Q: The target is a ThuA-like domain-containing protein from Actinomycetota, and the binder is a 93-residue minibinder.
Target sequence: MTVDSALIVAGGSHGHDFPATAQALAGVLRDHGLAVDIVDEPDEAWSAMLDRPEPYGMLAVNGLRFGMTHPRYNALRDRWAYRTPPAADAALDRHLAAGSSVFSVHTGCICFDDWDRWSRVLGRQWSWDEQRLSWHPELAPIRVEPAESLGDPFQIVDEVYTDMIDLSDVDVLARCSGQPVVWTRHEAASRVGVTTVGHGVDTYENDSYRRLLDGLVGWLVNG
Starting binder sequence: LRELLKQFTPKELEALGDLDVEEIAEEVEEEQDRLPPEEAAEIELRAVADLREWLEVAVEATEDSDDEEERELIKQALKLVKKEERRVREAAR

Folding the sequences together gives this model.
């Protein structure tokens, strides 16, 4: 399928400038020829995916919406907590049946913690299990190591998501400190890409990362 | 972690309200005493990162508050925690 449209699901709670990173992501996608719609609420995304006469070619998630059931999120829960509705399954069913691609960016893999299917599509899961909680250190210079054929190691200031759970085999395009940070897989006919870095717009300004990201997006769009 | 708590002013500790940082520090120290040095260092790093997450939430939750003093105390506490996290990470290398 030739992809000419994308939907970015942005928006989220603490510690991020999602309006800024959503625009940076949209810029990358537009440079690859996509028309881009951005929504800040997941319910708007499912509705748009179901109501559009032609399916989007790509769903991209760069937001932070999850159940917020841990007591530390009590103060944010009324505004930011999200329970994934049945409409999300229907929207994703239509999307995947069309062979449309899925792209999870940074916090996207933390989203929708009550929806096991999301993590299965991505291939790796952010864990809320008390005995194996996923976590990350504070922003710092990190060394990204692309797969040998994809370029030389480079440095960005970002976060490394740690102790994620492997759900299926994935093709790892880059690692940091042994952790996969960029990977791909196929979900039936659909191409799936994940990058766990991209905390701020400055990551998009790194030439080496942008080259890696352009390769990933090119693959998601054209194969 | 005990050294981090010394850097909080009484006002900053009060602003953390529901979070019992002294109890957290005691639990971390007890767990560290049962582990080899490299595992003990990771336990401390995770504990400081967890405290950072609590404070990141607090910053967001008070962003619209009219209490400027409270907002600044929470932001200062977050800054101290981020500094301590960087120190713990560097020491573990």
């Amino acid at each position: 399928m030739t992809v000419d449209s994308a939907l970015i699901v942005a928006g989220g709670s603490h510690g991020h400038d999602f309006p800024a990173t959503a625009q940076a992501l949209a810029g990358v996608l537009r440079d690859h020829g996509l028309a881009v719609d951005i929504v800040d609420e997941p319910d708007e995304a499912w509705s748009a995916m179901l109501d559009r006469p032609e399916p989007y070619g790509m769903l991209a998630v760069n937001g932070l919406r999850f159940g917020m059931t841990h007591p530390r999120y009590n103060a944010l829960r009324d505004r930011w907590a999200y329970r994934t509705p049945p409409a999300a399954d229907a929207a994703l069913d239509r999307h995947l049946a069309a062979g449309s691609s899925v792209f999870s960016v940074h916090t996207g893999c933390i989203c929708f913690d009550d929806w096991d299917r999301w993590s299965r599509v991505l291939g790796r899961q952010w864990s809320w299990d008390e005995q194996r909680l996923s976590w990350h250190p504070e922003l710092a210079p990190i060394r990204v190591e692309p797969a040998e054929s994809l370029g030389d190691p480079f440095q960005i200031v970002d976060e490394v998501y740690t102790d994620m759970i492997d759900l299926s085999d994935v093709d790892v395009l880059a690692r940091c400190s042994g952790q996969p940070v960029v990977w791909t897989r196929h979900e039936a006919a659909s191409r799936v890409g994940v990058t766990t870095v991209g905390h701020g717009v400055d990551t998009y300004e790194n030439d080496s990362y942008r080259r890696l990201l352009d390769g990933l997006v090119g693959w998601l769009v054209n194969g | 972690l005990r050294e981090l708590l010394k850097q909080f002013t009484p006002k900053e500790l009060e602003a953390l309200g529901d979070l019992d940082v002294e109890e957290i520090a005691e639990e971390v120290e007890e767990e560290q005493d049962r582990l080899p040095p490299e595992e003990a260092a990771e336990i401390e790093l995770r504990a400081v990162a967890d405290l950072r997450e609590w404070l990141e939430v607090a910053v967001e939750a008070t962003e619209d508050s009219d209490d400027e003093e409270e907002r600044e105390l929470i932001k200062q506490a977050l800054k101290l925690v981020k500094k301590e996290e960087r120190r713990v990470r560097e020491a573990a290398r």
No laboratory binding data support what follows; structures and outcomes alike are computed. In the first trial, one mutation is made in the binder's helix 4: Glu53Phe. What happens?

A: Predicted affinity increases, so Phe53 enters the working design. Glu53 hydrogen-bonds to the target's His14 and Tyr73 and lies against Arg72 and Tyr73. Phe53 gives up those hydrogen bonds and rests on Arg72, Trp135 and His136 instead, while the binder's Val57 loses its contact with His14. A likely reason is that a flat aromatic ring suits a surface rich in rings better than a charged side chain does.

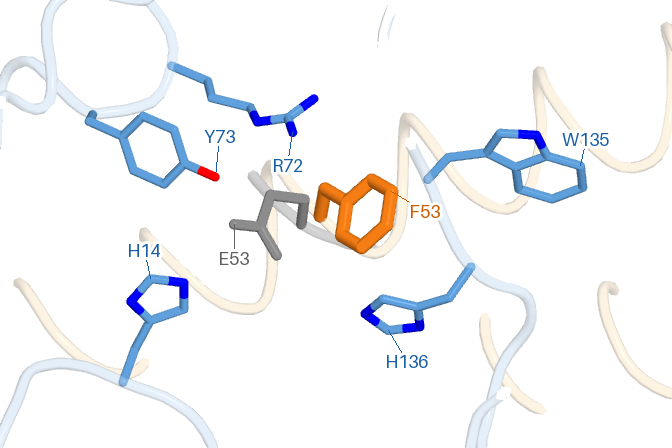
Glu53Phe, with the old side chain in gray, the new one in orange and the target's His14, Arg72, Tyr73, Trp135 and His136 in blue. Each close-up shows one of several predicted models, with close polar atoms joined by dashes; the description keeps to bonds found in a majority of the models.

Q: The next trial changes three helix 4 residues of the working design together: Leu45Phe, Arg52Gln and Phe53Val. How does it fare?

A: Predicted affinity is far lower, and all three are dropped. Phe45 still touches Trp135, as Leu45 does. Arg52 forms a hydrogen bond to the backbone of His136 and a salt bridge with Glu138; Gln52 has neither and leans on Trp135. Val53 keeps Arg72 and Trp135, gains Tyr73 and loses His136. The whole pose shifts, and Arg46 loses its salt bridge with Asp163. The missing positive charge at 52 may matter, but the trial cannot separate the three mutations.

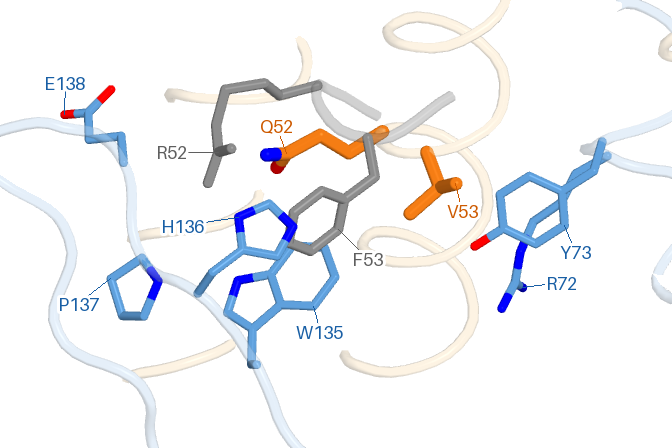
Phe53Val and Arg52Gln near the target's Arg72, Tyr73, Trp135, His136, Pro137 and Glu138.

Q: What about Glu42Tyr and Val57Lys in helix 4, combined with Arg89Lys in helix 5?

A: This trio is expected to reduce affinity greatly, and the working design stays as it was. There, Glu42 has no steady target contact, Val57 nestles against Tyr73 and Leu76, and Arg89 touches Pro137 and hydrogen-bonds to the backbone of Glu138. The variant's placement is too uncertain for its new contacts to be read. One plausible problem is Lys57, which puts a charge where a small greasy side chain sat, though the share of each mutation is unknown.

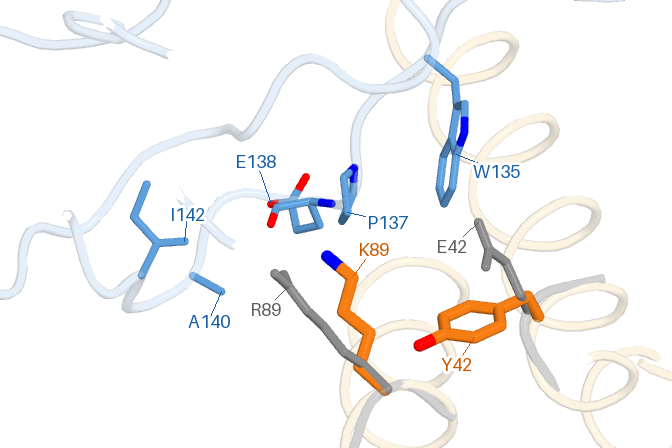
Arg89Lys and Glu42Tyr, with the variant laid onto the earlier design's pose, near the target's Trp135, Pro137, Glu138, Ala140 and Ile142.

Q: Now two conservative changes: Val57Ile in helix 4 and Glu85Asp in helix 5. What do the predictions say?

A: Predicted affinity decreases sharply, so neither is kept. Val57 touches Tyr73 and Leu76, while Glu85 touches Glu138 and hydrogen-bonds to its backbone. No reliable pose emerges for the pair, so the fate of those contacts is unclear. Asp85 keeps the charge but is shorter, which may put that hydrogen bond out of reach; Ile57 could equally be at fault.

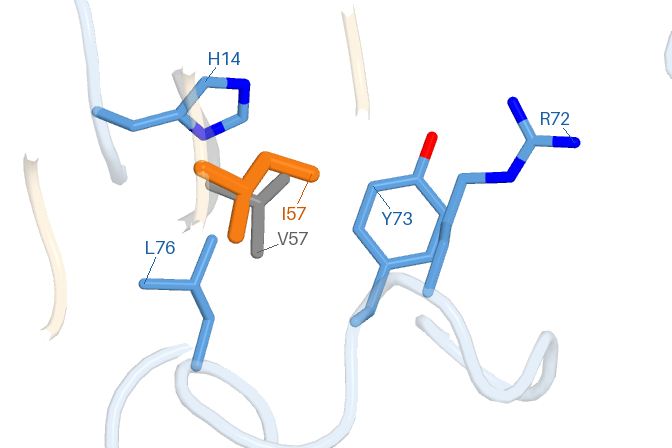
Val57Ile beside the target's His14, Arg72, Tyr73 and Leu76.

Q: Take a single mutation in helix 4, Glu42Gln. Does losing that negative charge matter?

A: In this trial, predicted affinity is much lower, and Glu42 remains. Yet neither Glu42 nor Gln42 holds a steady contact with the target, so the contacts don't explain the drop.

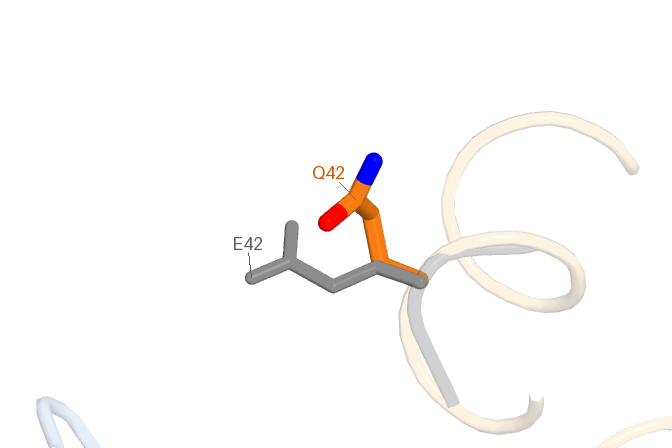
Glu42Gln, with the old binder laid onto the new pose and no target residue close enough to be drawn.

Q: The next trial joins Arg46Ser and Phe53Glu in helix 4 with Glu72Gln in helix 5. What is the result?

A: A large fall in predicted affinity, and the working design is unchanged. Arg46 hydrogen-bonds to the backbone of Leu133, pairs with Asp163 and lies against Trp135; Ser46 keeps only Trp135. Glu53 recovers its hydrogen bonds to His14 and Tyr73 but loses Trp135 and His136. Residue 72 has no steady target contact either way, and the pose shifts. Ser46 is small and uncharged, so it cannot replace Arg46's salt bridge, but the return of Glu53 may weigh just as much.

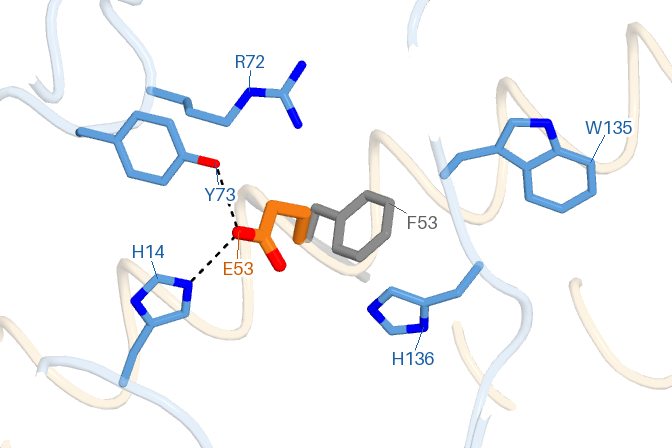
Phe53Glu near the target's His14, Arg72, Tyr73, Trp135 and His136.

Q: Next is helix 5 alone: Glu85Tyr. Can an aromatic ring do well here too?

A: Not according to the model: predicted affinity drops steeply, and Glu85 stays. Glu85 hydrogen-bonds to the backbone of Glu138 and rests against that residue. With Tyr85 the binder's placement is no longer dependable. Tyrosine is much bulkier than glutamate, and there may be no room for it.

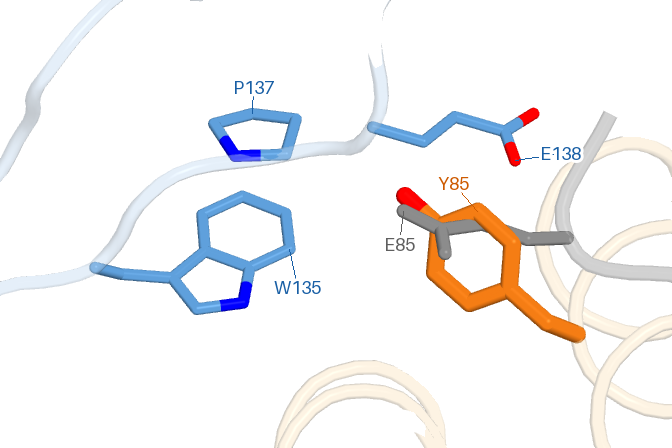
Glu85Tyr near the target's Trp135, Pro137 and Glu138.

Q: Glu42Gln returns, this time with Ile24Leu in helix 3 and Asp50Glu in helix 4. What now?

A: Together they are expected to enhance affinity, and all three join the working design. Residues 24 and 42 show no steady target contact before or after. Asp50 has only marginal contact with Arg72, whereas Glu50 forms a salt bridge with it. The longer acidic side chain may simply reach the arginine better. That is the one visible gain, but no trial isolates it, and why Gln42 is tolerated here but not alone remains unexplained.

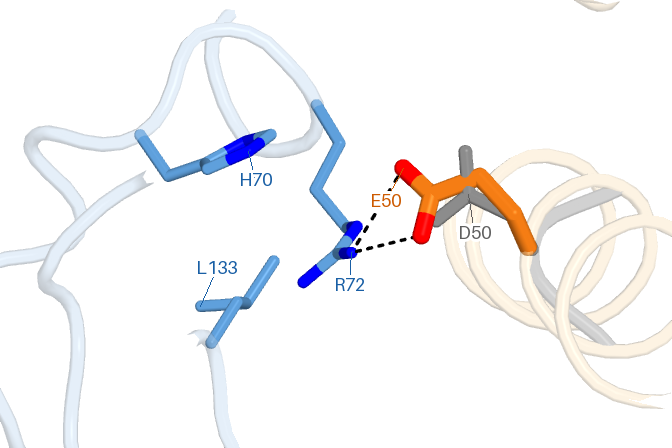
Asp50Glu near the target's His70, Arg72 and Leu133.

Q: Three more helix 4 mutations come together: Ala49Ile, Arg52Lys and Phe53Tyr. Better or worse?

A: Much worse in predicted affinity, so the three are discarded. Ile49 still meets Trp135, and Tyr53 touches the same Arg72, Trp135 and His136 as Phe53. Lys52 keeps the hydrogen bond to the backbone of His136 but loses Glu138, and Arg46 loses its contacts with Leu133, Trp135 and Asp163. Bulkier Ile49 might disturb the fit against Trp135, though any of the three could be responsible.

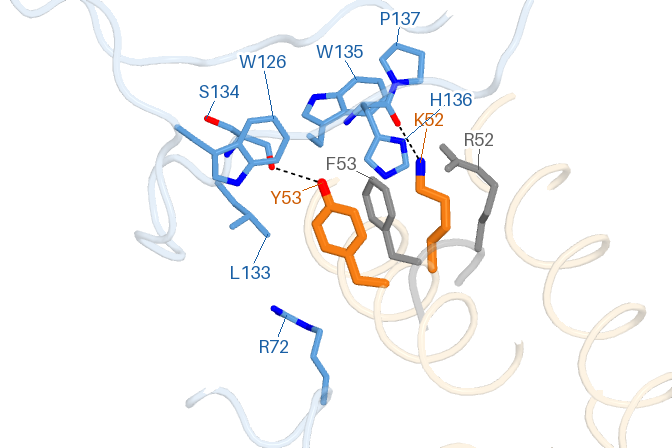
Phe53Tyr and Arg52Lys near the target's Arg72, Trp126, Leu133, Ser134, Trp135, His136 and Pro137.

Q: Glu85 sits close to the target's Glu138, like charge near like charge. Does Glu85Arg help?

A: Predicted affinity is again far lower, and Glu85 is retained. Opposite charges should attract, yet Arg85 leaves the model without a trustworthy pose. Glu85's hydrogen bond to the backbone of Glu138 may be worth more than the charge repulsion costs, and arginine is also larger.

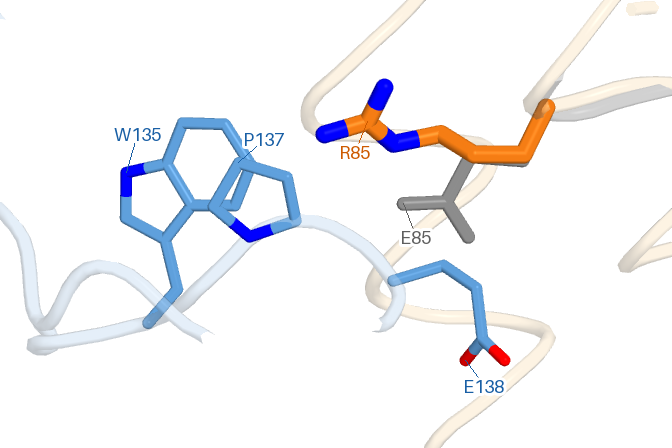
Glu85Arg, with the variant laid onto the earlier design's pose, near the target's Trp135, Pro137 and Glu138.

Q: Two loop residues come next, Leu1Met and Leu35Lys. Can mutations there change anything?

A: Predicted affinity is higher with the pair, and both are carried forward. Neither position has a steady target contact, before or after. Arg46 even loses its hydrogen bond to the backbone of Leu133 and its salt bridge with Asp163, keeping only Trp135. The contacts therefore give no reason for the gain.

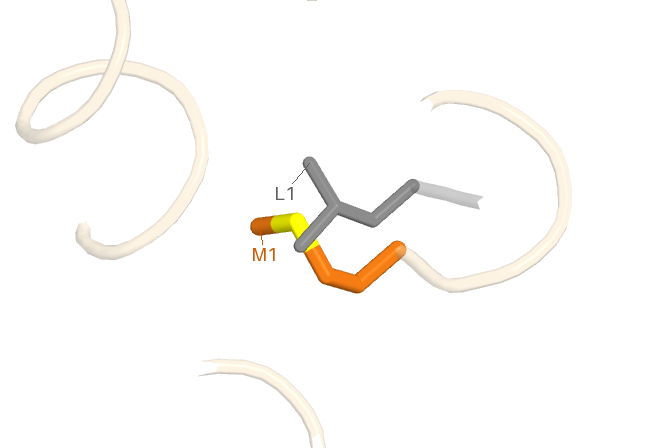
Leu1Met, with no target residue close enough to be drawn.

Q: Back in helix 4, Glu50Asn is paired with Arg52Lys. What follows?

A: The pair is expected to reduce affinity severely, and the working design keeps Glu50 and Arg52. Glu50 pairs with Arg72; Arg52 hydrogen-bonds to the backbone of His136 and touches Glu138. The new pose is too unsure to show what replaces them. Asparagine has no charge to offer Arg72, a likely loss, but Lys52 may contribute.

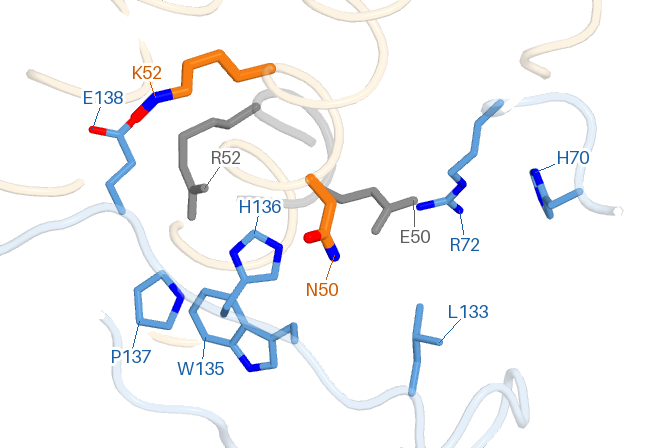
Arg52Lys and Glu50Asn near the target's His70, Arg72, Leu133, Trp135, His136, Pro137 and Glu138.

Q: Now Arg46Leu and Glu60Gln in helix 4 with Glu85Ile in helix 5. How do they do?

A: Predicted affinity plunges, and none is kept. Leu46 loses Trp135. Gln60 keeps His14 and Leu76 and adds Ser13. Ile85 touches Trp135 but gives up Glu85's contacts with Glu138; its side chain cannot hydrogen-bond, which may be costly. Elsewhere, Ala49 loses Trp135, Arg52 loses Glu138 and Phe53 loses His136. The blame cannot be divided.

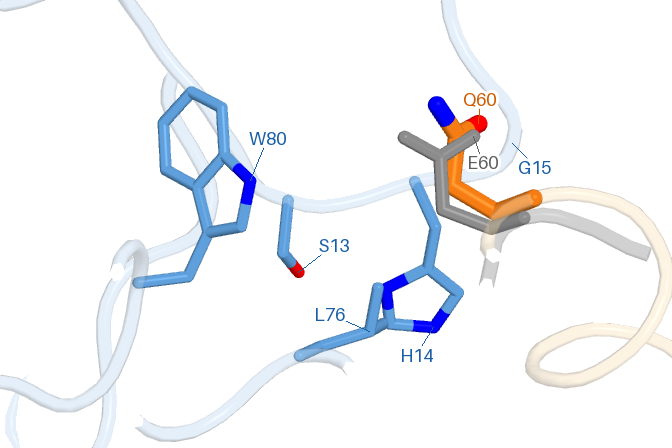
Glu60Gln near the target's Ser13, His14, Gly15, Leu76 and Trp80.

Q: Helix 4 then takes Phe53Leu, Trp54Asp and Val57Phe at once. Does the extra ring at 57 compensate?

A: It does not appear to: predicted affinity is far lower, and the working design stands. Phe57 gains His14 and Arg72 while keeping Tyr73 and Leu76. Leu53, however, loses Trp135 and His136, and Asp54 swaps Trp54's contact with Pro71 and Arg72 for a salt bridge with Arg72. Losing two aromatic side chains may outweigh the gains, although the three mutations are not separated.

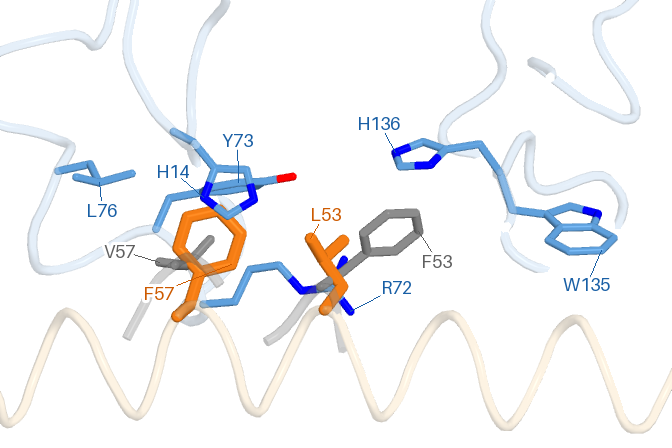
Val57Phe and Phe53Leu near the target's His14, Arg72, Tyr73, Leu76, Trp135 and His136.

Q: Further along helix 4, what do Glu56Val and Glu60His do together?

A: They lower predicted affinity by a wide margin, and both are dropped. Residue 56 has no steady target contact in either form. Glu60 touches His14 and Leu76, but His60 holds no steady contact, and the pose shifts. Both mutations remove a negative charge, which may matter, but their effects cannot be told apart.

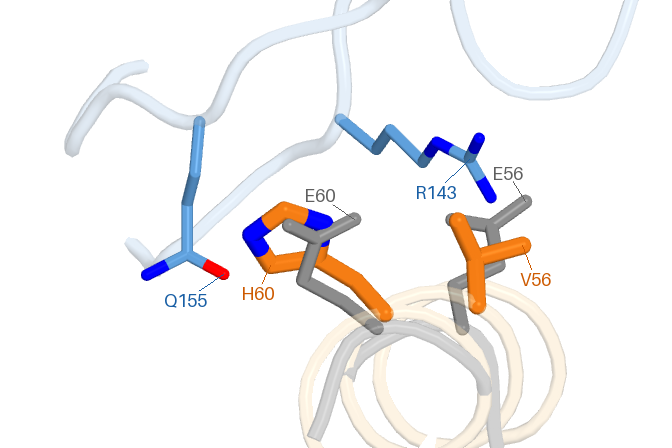
Glu60His and Glu56Val, with the old binder laid onto the new pose, near the target's Arg143 and Gln155.

Q: And Glu56Asp on its own?

A: Predicted affinity is essentially unchanged, so the working design keeps Glu56. Neither side chain steadily touches the target, and the negative charge is preserved, which fits a neutral result. Lys82 does lose its salt bridge with Glu138, without evident penalty.

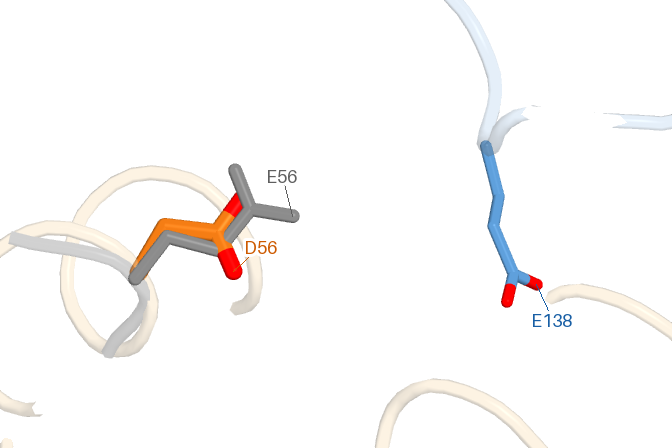
Glu56Asp near the target's Glu138.

Q: Which design finishes best?

A: The one carrying Glu53Phe, Ile24Leu, Glu42Gln, Asp50Glu, Leu1Met and Leu35Lys. Its predicted affinity is far higher than the starting design's.
Final binder sequence: MRELLKQFTPKELEALGDLDVEELAEEVEEEQDRKPPEEAAQIELRAVAELRFWLEVAVEATEDSDDEEERELIKQALKLVKKEERRVREAAR

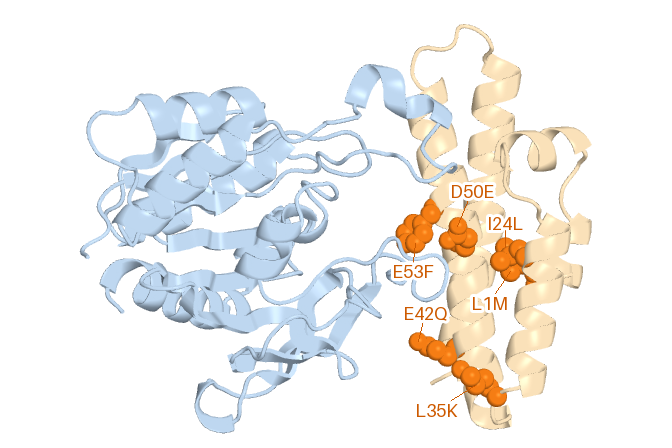
The whole final complex, with the target in pale blue, the binder in pale orange and the side chains that differ from the start as orange spheres.

Q: So what does this target want from a binder?

A: The predictions favor a helix 4 that presents an aromatic face to Arg72, Trp135 and His136. Phe53 is the best-supported choice, since it beats glutamate in a single-mutation trial; valine, leucine and tyrosine appear only in losing combinations. Nearby, Trp54 covers Pro71 and Arg72, small Val57 fits by Tyr73 and Leu76, and Leu45 and Ala49 line Trp135. Replacements at these four were tried only in groups, all of which lost.

Charge needs placing with care. An acidic side chain long enough to reach Arg72, as at Glu50, looks useful, while Arg52 suits the His136 backbone and Glu138. In helix 5, Glu85 is the clearest position to leave alone: tyrosine and arginine each lose by themselves, and aspartate and isoleucine lose in company. Arg89, beside Pro137 and the backbone of Glu138, is also best kept, with less certainty. Arg46 seems to matter for touching Trp135, since its salt bridge with Asp163 disappears in a design predicted to be better.

What to avoid, then, is bulk or reversed charge at 85, and probably a charge at 57. Positions without target contact are not automatically safe: Glu56Asp is neutral, but Glu42Gln is harmful alone and acceptable in company, for reasons the contacts don't reveal.